# Reshaping a minibinder against a bacterial thioredoxin-like protein

The target is a bacterial protein with a thioredoxin-like fold. Its binding site spans a helix, the loop that follows, and a nearby strand.

Target sequence: MEIKILGTGCSNCKKLEANTKEAVKELNVDAQIIKVEDIRDIMKYGVMRTPAIVINEKVKMFGKVCTVDEIKKYISDEK

Starting minibinder, 74 residues: SEEDRVIAEPIRDAAKWWRLLTKLVSKREAAEMAARAARRMVELLKRLGGRHSDEFYDRLLREMLRFIERKANQ

Here is the predicted structure of the unmutated complex.
């Protein structure tokens, strides 16, 4: 499972990354967390508001910091 | 109107991205990339939330493409 955090390194981007790490830990899933910071790569997903979370190449949410519980739901939807 | 406010947010975001993007590529390339991103973003909004009419999403796309065209022609 690949989880991508789209963002240019702002504080909200770091918070989403931290919440994602916590969600992965709580679910005890084997997931690789990848940061995507180049705006040209971020735009390929159709995202122009960061942060965003992408799981297995599906954009789950953009433009907000998802809670740990929301991320756990997105991860569970991707079994 | 409320719809005008909701449309203003993605356009404000696009303006910020335009400034960053034009530091990396030409205006022509930036316009092409931004237009592709705008079309994909509208598709994502429909799939992820879909809280508005089809006409609203068509208007959002038209306004974003109009904004991009204006920036490319400055």
């Amino acid at each position: 499972m690949e989880i991508k955090i789209l963002g240019t390194g702002c504080s909200n981007c770091k918070k989403l990354e931290a919440n994602t790490k916590e969600a992965v830990k709580e679910l005890n899933v084997d997931a690789q967390i990848i940061k995507v910071e180049d705006i040209r790569d971020i735009m390929k997903y159709g995202v122009m508001r960061t942060p965003a979370i992408v799981i297995n190449e599906k954009v789950k949410m953009f433009g907000k910091v998802c809670t740990v519980d929301e991320i756990k739901k997105y991860i569970s939807d991707e079994k | 109107s409320e719809e005008d406010r909701v449309i203003a947010e993605p356009i404000r975001d696009a303006a910020k991205w335009w400034r960053l993007l034009t530091k990396l590529v030409s205006k022509r390339e930036a316009a092409e990339m931004a237009a592709r991103a705008a079309r994909r973003m509208v598709e994502l909004l429909k799939r992820l939330g879909g809280r508005h009419s089809d006409e609203f999403y068509d208007r959002l796309l038209r306004e974003m493409l109009r904004f991009i065209e204006r920036k490319a022609n400055q």

The target's helix presents Ile39, Arg40, Met43, Lys44 and Tyr45, its loop runs from Gly46 to Arg49, and its strand from Val59 to Phe62. The binder meets this surface with its first and second helices.

All structures and outcomes here are computed rather than measured, with each effect judged by comparing predicted interfaces. Every design makes swaps in the running best, initially the starting binder, and is compared with it.

## Leu21Ile

Q: What happens when a first-helix leucine becomes its isomer?

A: Leu21Ile is predicted to bind worse. Isoleucine keeps leucine's contacts with target Ile39 and Met43 and adds target Arg40, but binder Leu24, Ala37 and Leu44 all lose contacts. Branching closer to the backbone may shift how the helices sit.

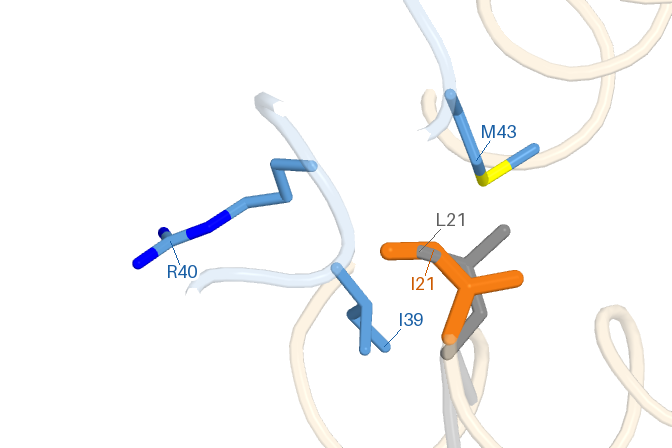
Leu21Ile beside target Ile39, Arg40 and Met43, with the old side chain gray, the new one orange and target residues blue. Each close-up shows one of several predicted models, with close polar atoms joined by dashes; only those that persist from model to model count as bonds in the text.

## Trp17Asn/Met41Asn

Q: How does an asparagine in each helix fare?

A: Trp17Asn/Met41Asn comes out ahead in the prediction and becomes the running best. Asn17 gives up much of tryptophan's broad contact but still touches target Met43 and hydrogen-bonds to the backbone of target Met48. Where Met41 only grazed the site, Asn41 bonds to the backbone of target Gly46 and rests against target Met48. Short amides plausibly suit this loop's exposed backbone, though neither swap is tested alone.

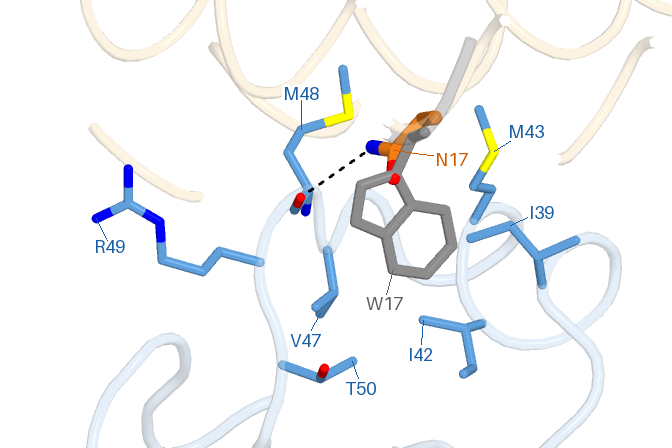
Trp17Asn among target Ile39, Ile42, Met43, Met48 and Thr50.

## Asn17Leu/Asn41Ile/Leu44Ser

Q: What if both asparagines turn hydrophobic and a second-helix leucine turns polar?

A: Asn17Leu/Asn41Ile/Leu44Ser ranks far lower. No reliable binding arrangement emerges, so the explanation is inference: leucine and isoleucine side chains cannot hydrogen-bond to the target loop, and serine offers little to replace Leu44 against target Val59 and Phe62.

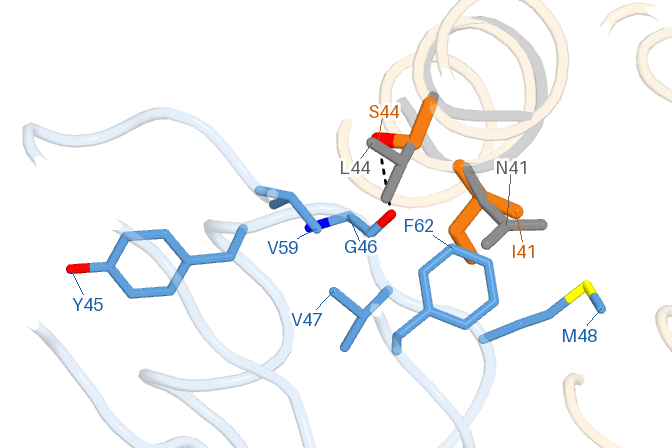
Asn41Ile and Leu44Ser with target Gly46, Met48, Val59 and Phe62.

## Pro10Ala

Q: What does replacing the proline in the first helix do?

A: Predicted affinity is higher with Pro10Ala, which is carried forward. Neither residue steadily touches the target, but binder Leu21 regains contact with target Ile39. Proline interrupts helical hydrogen bonding while alanine favors helices, so the benefit may come from a more regular helix.

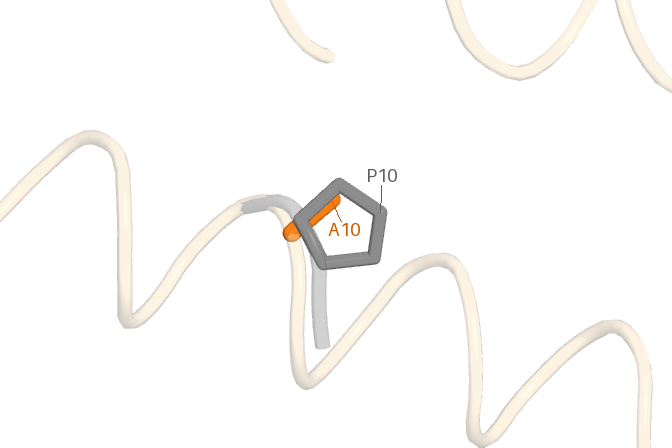
Pro10Ala, with no target residue close enough to draw.

## Glu9Ile/Leu44Ala

Q: Suppose a glutamate becomes hydrophobic while Leu44 shrinks?

A: Glu9Ile/Leu44Ala falls far behind in the prediction. Ile9 loses glutamate's salt bridge to target Arg49. Ala44 only brushes target Phe62, where leucine covered both it and target Val59. Lost charge pairing and lost hydrophobic contact could both contribute.

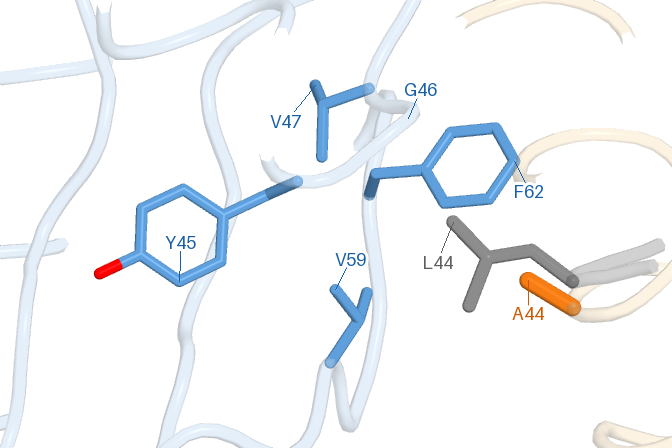
Leu44Ala near target Gly46, Val59 and Phe62.

## Asp13Glu/Arg47Met

Q: How about a longer acid at 13 and an uncharged side chain at 47?

A: Asp13Glu/Arg47Met ranks lower. Glu13 still touches target Arg49 but lacks aspartate's salt bridge, suggesting that reach matters as well as charge. Met47 cannot supply arginine's hydrogen bond to the backbone of target Val59.

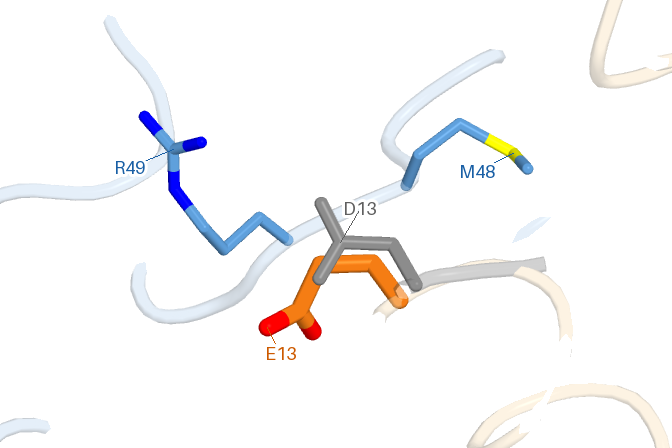
Asp13Glu beside target Met48 and Arg49.

## Glu43Arg

Q: Does reversing a charge on the second helix matter?

A: Glu43Arg leaves predicted affinity about the same, and the running best stands. Neither side chain makes lasting contact with the target, which probably explains the indifference.

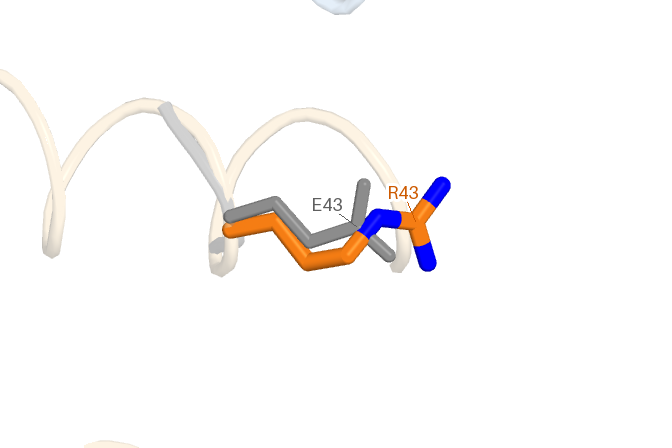
Glu43Arg, with no target residue near enough to show.

## Leu45Asn/Arg47Gln/Leu48Ala

Q: What follows from two amides and an alanine opposite the target strand?

A: Leu45Asn/Arg47Gln/Leu48Ala is predicted to bind worse. Asn45 only skims target Phe62, against which leucine rested, and Ala48 no longer reaches target Lys60 or Phe62. Gln47 loses the backbone bond to target Val59. Binder Arg40 gains contact with target Tyr45 and Gly46, apparently too little to make up for uncovering the strand.

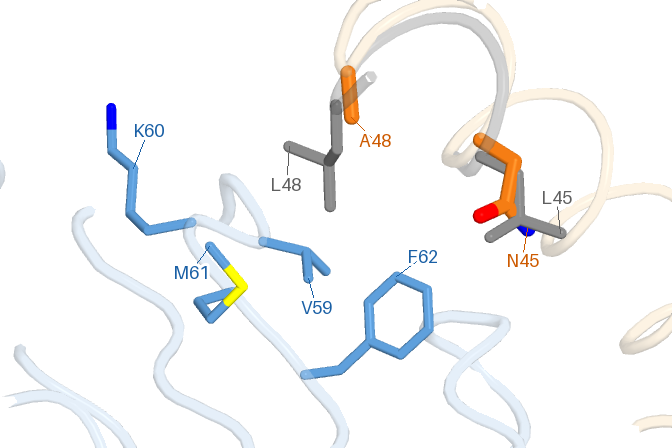
Leu45Asn and Leu48Ala along target Val59, Lys60, Met61 and Phe62.

## Leu20Tyr/Leu21Tyr

Q: How do tyrosines compare with neighboring leucines on the first helix?

A: Predicted affinity is far lower for Leu20Tyr/Leu21Tyr. Both leucines touched target Ile39, and Leu21 also met target Arg40 and Met43. The new design cannot be placed with confidence, perhaps because the rings crowd the target helix.

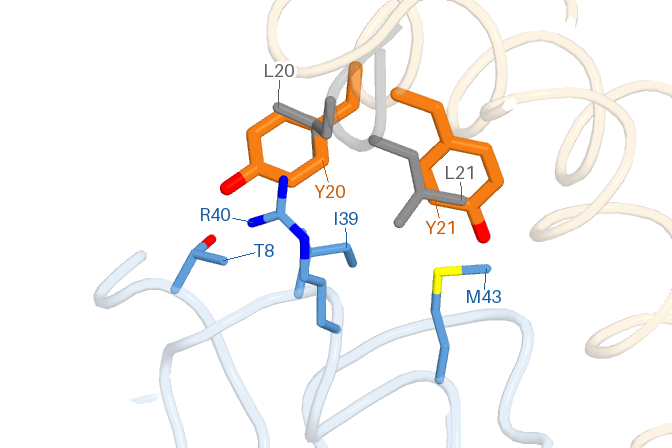
Leu20Tyr/Leu21Tyr with target Thr8, Ile39, Arg40 and Met43.

## Leu44Ile

Q: What does isoleucine do at position 44?

A: Leu44Ile ranks about level and is not kept. Isoleucine preserves the contacts with target Val59 and Phe62 and adds target Gly46. This patch seems to accept either shape of medium-sized hydrophobic side chain.

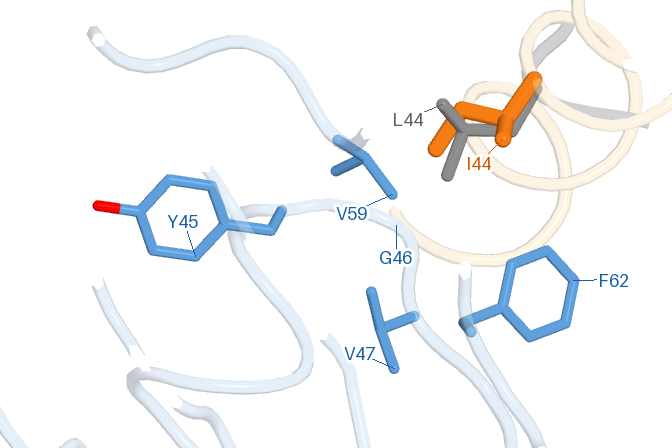
Leu44Ile beside target Gly46, Val59 and Phe62.

## Met33Ile/Ala34Leu/Glu43Arg

Q: What if two hydrophobic swaps on the second helix accompany the charge reversal?

A: Met33Ile/Ala34Leu/Glu43Arg is predicted to bind better, and all three swaps enter the running best. Position 33 trades contact with target Arg40 for target Met43. Leu34 reaches target Met48, whereas alanine only grazed target Met43. Binder Leu24 loses contact with target Arg40, and Arg43 stays clear of the interface. Since Glu43Arg alone was neutral, hydrophobic cover of the target methionines is the likelier cause.

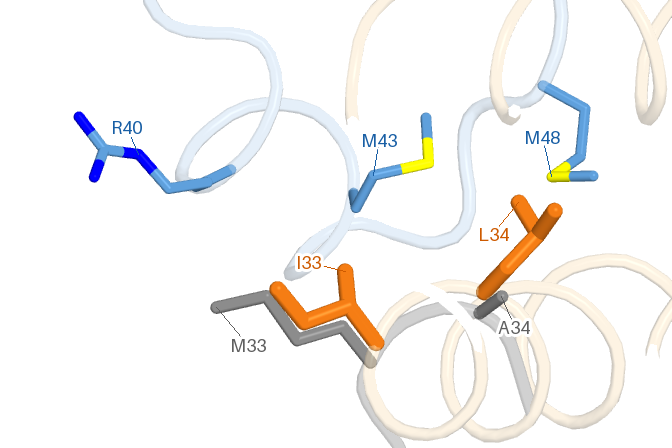
Met33Ile and Ala34Leu with target Arg40, Met43 and Met48.

## Asn17Phe/Leu21Ala/Ile33Glu

Q: How do a ring, an alanine and an acid fare around the target helix?

A: Asn17Phe/Leu21Ala/Ile33Glu comes out behind in the prediction. Phe17 spreads across the target helix and loop but loses the backbone bond to target Met48, while Ala21 scarcely reaches target Ile39. Glu33 leaves target Met43 for a salt bridge with target Arg40, which also engages binder Leu24, Val25 and Glu29. The added contacts apparently do not repay the losses.

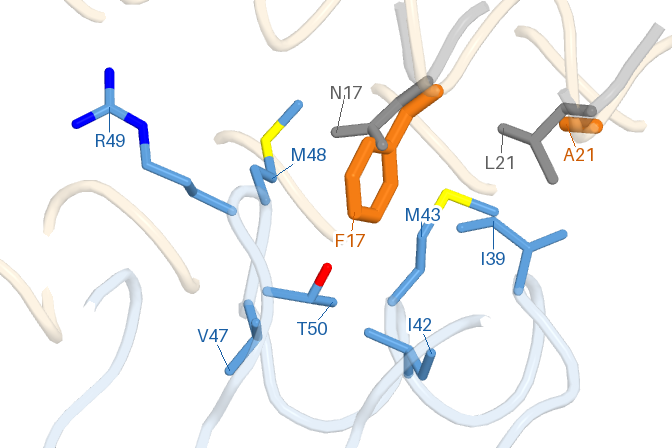
Asn17Phe and Leu21Ala among target Ile39, Ile42, Met43, Val47 and Met48.

## Leu44Tyr/Leu48Gln

Q: What happens when two strand-facing leucines give way to side chains that can hydrogen-bond?

A: Leu44Tyr/Leu48Gln has lower predicted affinity. Tyr44 stays against target Val59 and Phe62 and bonds to the backbone of target Lys60, while binder Arg40 gains target Tyr45 and Gly46. However, Gln48 lets go of target Lys60 and Phe62, and binder Arg47 loses its bond to target Val59. Those losses may outweigh the gains.

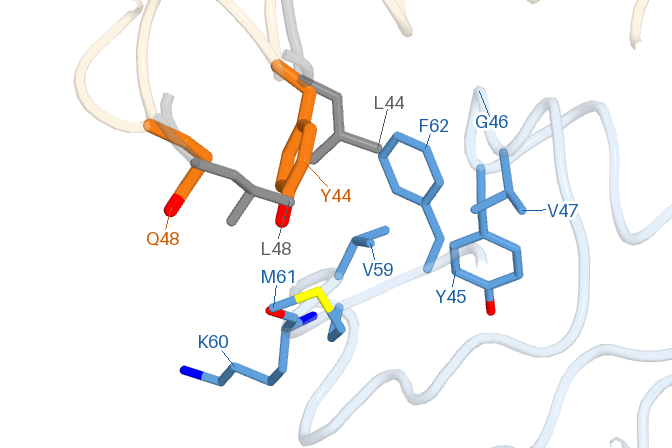
Leu44Tyr/Leu48Gln beside target Val59, Lys60 and Phe62.

## Asp13Glu/Asn17Gln/Leu44Ile

Q: What do three chemically conservative swaps add up to?

A: Asp13Glu/Asn17Gln/Leu44Ile ranks far lower. Glu13 again lacks the salt bridge to target Arg49. Gln17 keeps the backbone bond and adds packing against target Met48, and Ile44 again adds target Gly46. Because Leu44Ile was neutral earlier, suspicion falls on the longer side chains at 13 and 17.

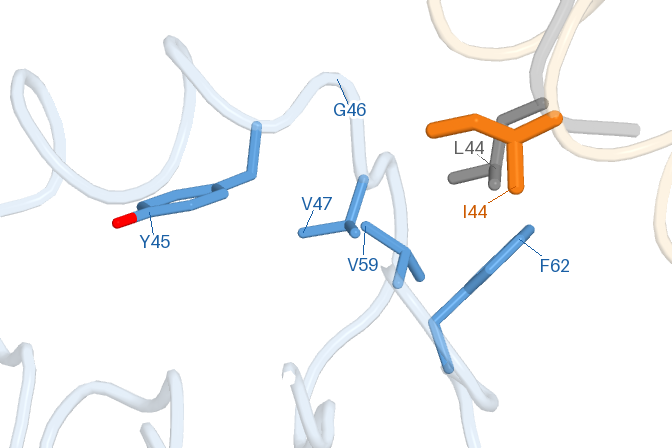
Leu44Ile near target Tyr45, Gly46, Val59 and Phe62.

## Leu21Lys/Leu24Ala/Leu45Tyr

Q: Suppose leucines change on both helices at once?

A: Leu21Lys/Leu24Ala/Leu45Tyr is predicted to bind far worse. Its placement on the target is uncertain. Lysine brings charge where Leu21 met target Ile39, and tyrosine adds bulk where Leu45 met target Phe62, so either could disturb the fit. Leu24 had only a light touch to lose.

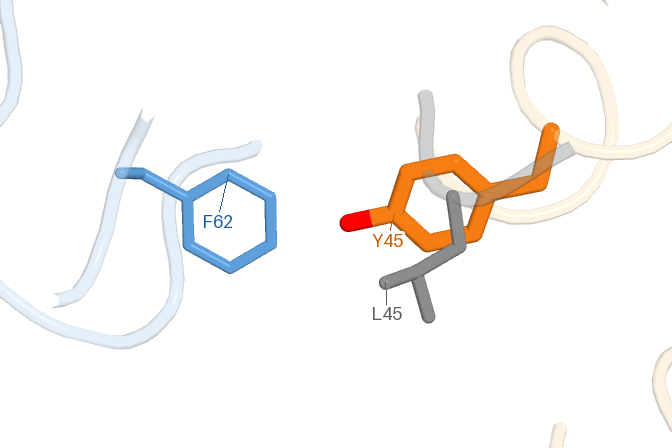
Leu45Tyr beside target Phe62, with the variant laid onto the earlier design's pose.

## Ala14Val/Asn17Trp/Leu24Met

Q: How does the first helix do with larger side chains, including its original tryptophan?

A: Ala14Val/Asn17Trp/Leu24Met comes out far behind in the prediction. Val14, like alanine, only brushes target Met48. Trp17 keeps the backbone bond and adds packing with target Ile39 and Met48, while Met24 meets target Ile39 and Arg40 more fully than leucine did. These contacts do not explain the drop.

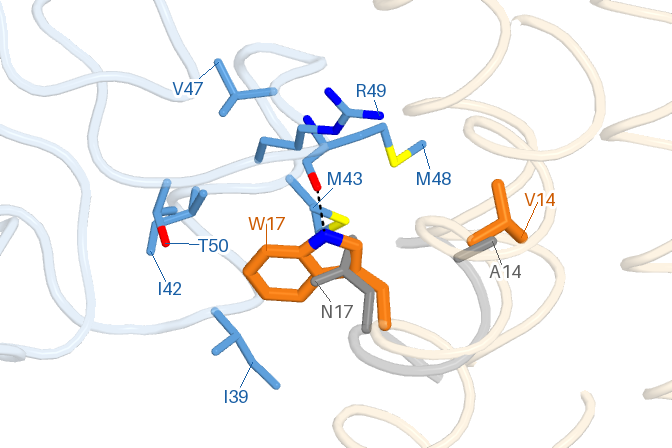
Ala14Val and Asn17Trp among target Ile39, Met43 and Met48.

## Asn17Trp/Leu34Ala

Q: What if positions 17 and 34 return to their starting residues?

A: Predicted affinity is far lower with Asn17Trp/Leu34Ala. Tryptophan recovers its broad footprint and retains the backbone bond, and binder Leu24 and Met64 gain contacts. Ala34, however, loses leucine's close fit against target Met48. That loss, tryptophan's bulk or both could be responsible.

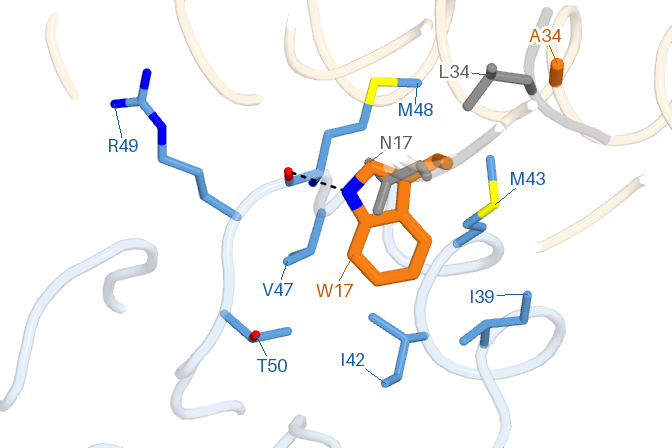
Asn17Trp/Leu34Ala with target Ile39, Ile42, Met43, Met48 and Thr50.

## Asn17His

Q: How does histidine compare with asparagine at 17?

A: Asn17His ranks far lower. Histidine touches target Ile39, Met43 and Met48 but loses the hydrogen bond to that last residue's backbone. This lone swap shows that position 17 matters in its own right. Designs with glutamine or tryptophan keep the bond and still trail, so asparagine's advantage may lie in combining the bond with small size.

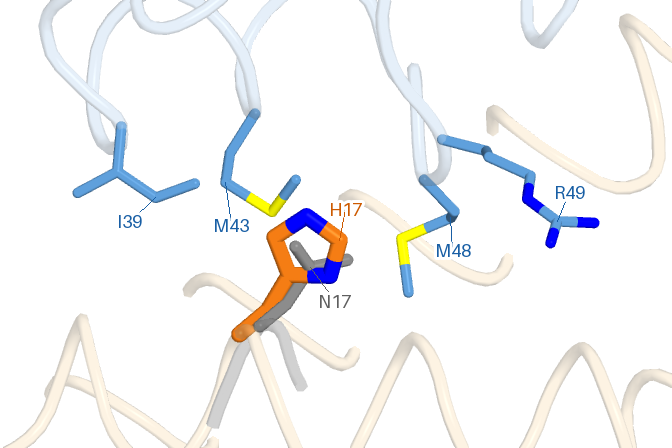
Asn17His beside target Ile39, Met43, Met48 and Arg49.

## What this target wants

The overall best carries Pro10Ala/Trp17Asn/Met33Ile/Ala34Leu/Met41Asn/Glu43Arg. It is predicted to bind far better than the start, with a confidently modelled interface.

Final sequence: SEEDRVIAEAIRDAAKNWRLLTKLVSKREAAEILARAARRNVRLLKRLGGRHSDEFYDRLLREMLRFIERKANQ

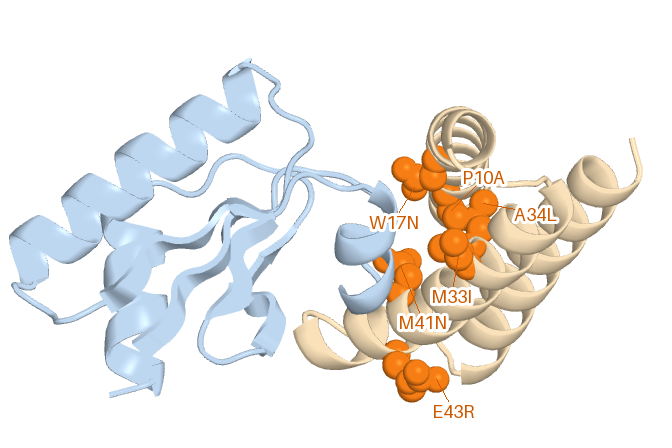
The final complex, with the target pale blue, the binder pale orange and side chains that differ from the start as orange spheres.

Along the target loop, the predictions favor short polar side chains on the binder: Asn17 and Asn41 bond to the backbone of target Met48 and Gly46, and Asp13 pairs with target Arg49. On either side, binder Arg40 and Arg47 bond to the backbone of target Lys44 and Val59.

Around these bonds, they favor aliphatic side chains. Binder Leu20 and Leu21 cover target Ile39, while binder Ile33, Leu34 and Ala37 cover the target's Met43 and Met48. Binder Leu44, Leu45 and Leu48 gather around target Phe62, with isoleucine tolerated at 44. Away from the interface, alanine is preferred to proline at 10.

The predictions disfavor histidine at 17 and isoleucine at 21. On the less direct evidence of combined swaps, they also disfavor other replacements for Asn17, a longer acid at 13, and small, polar or aromatic substitutes for the interface leucines, even when new contacts appear.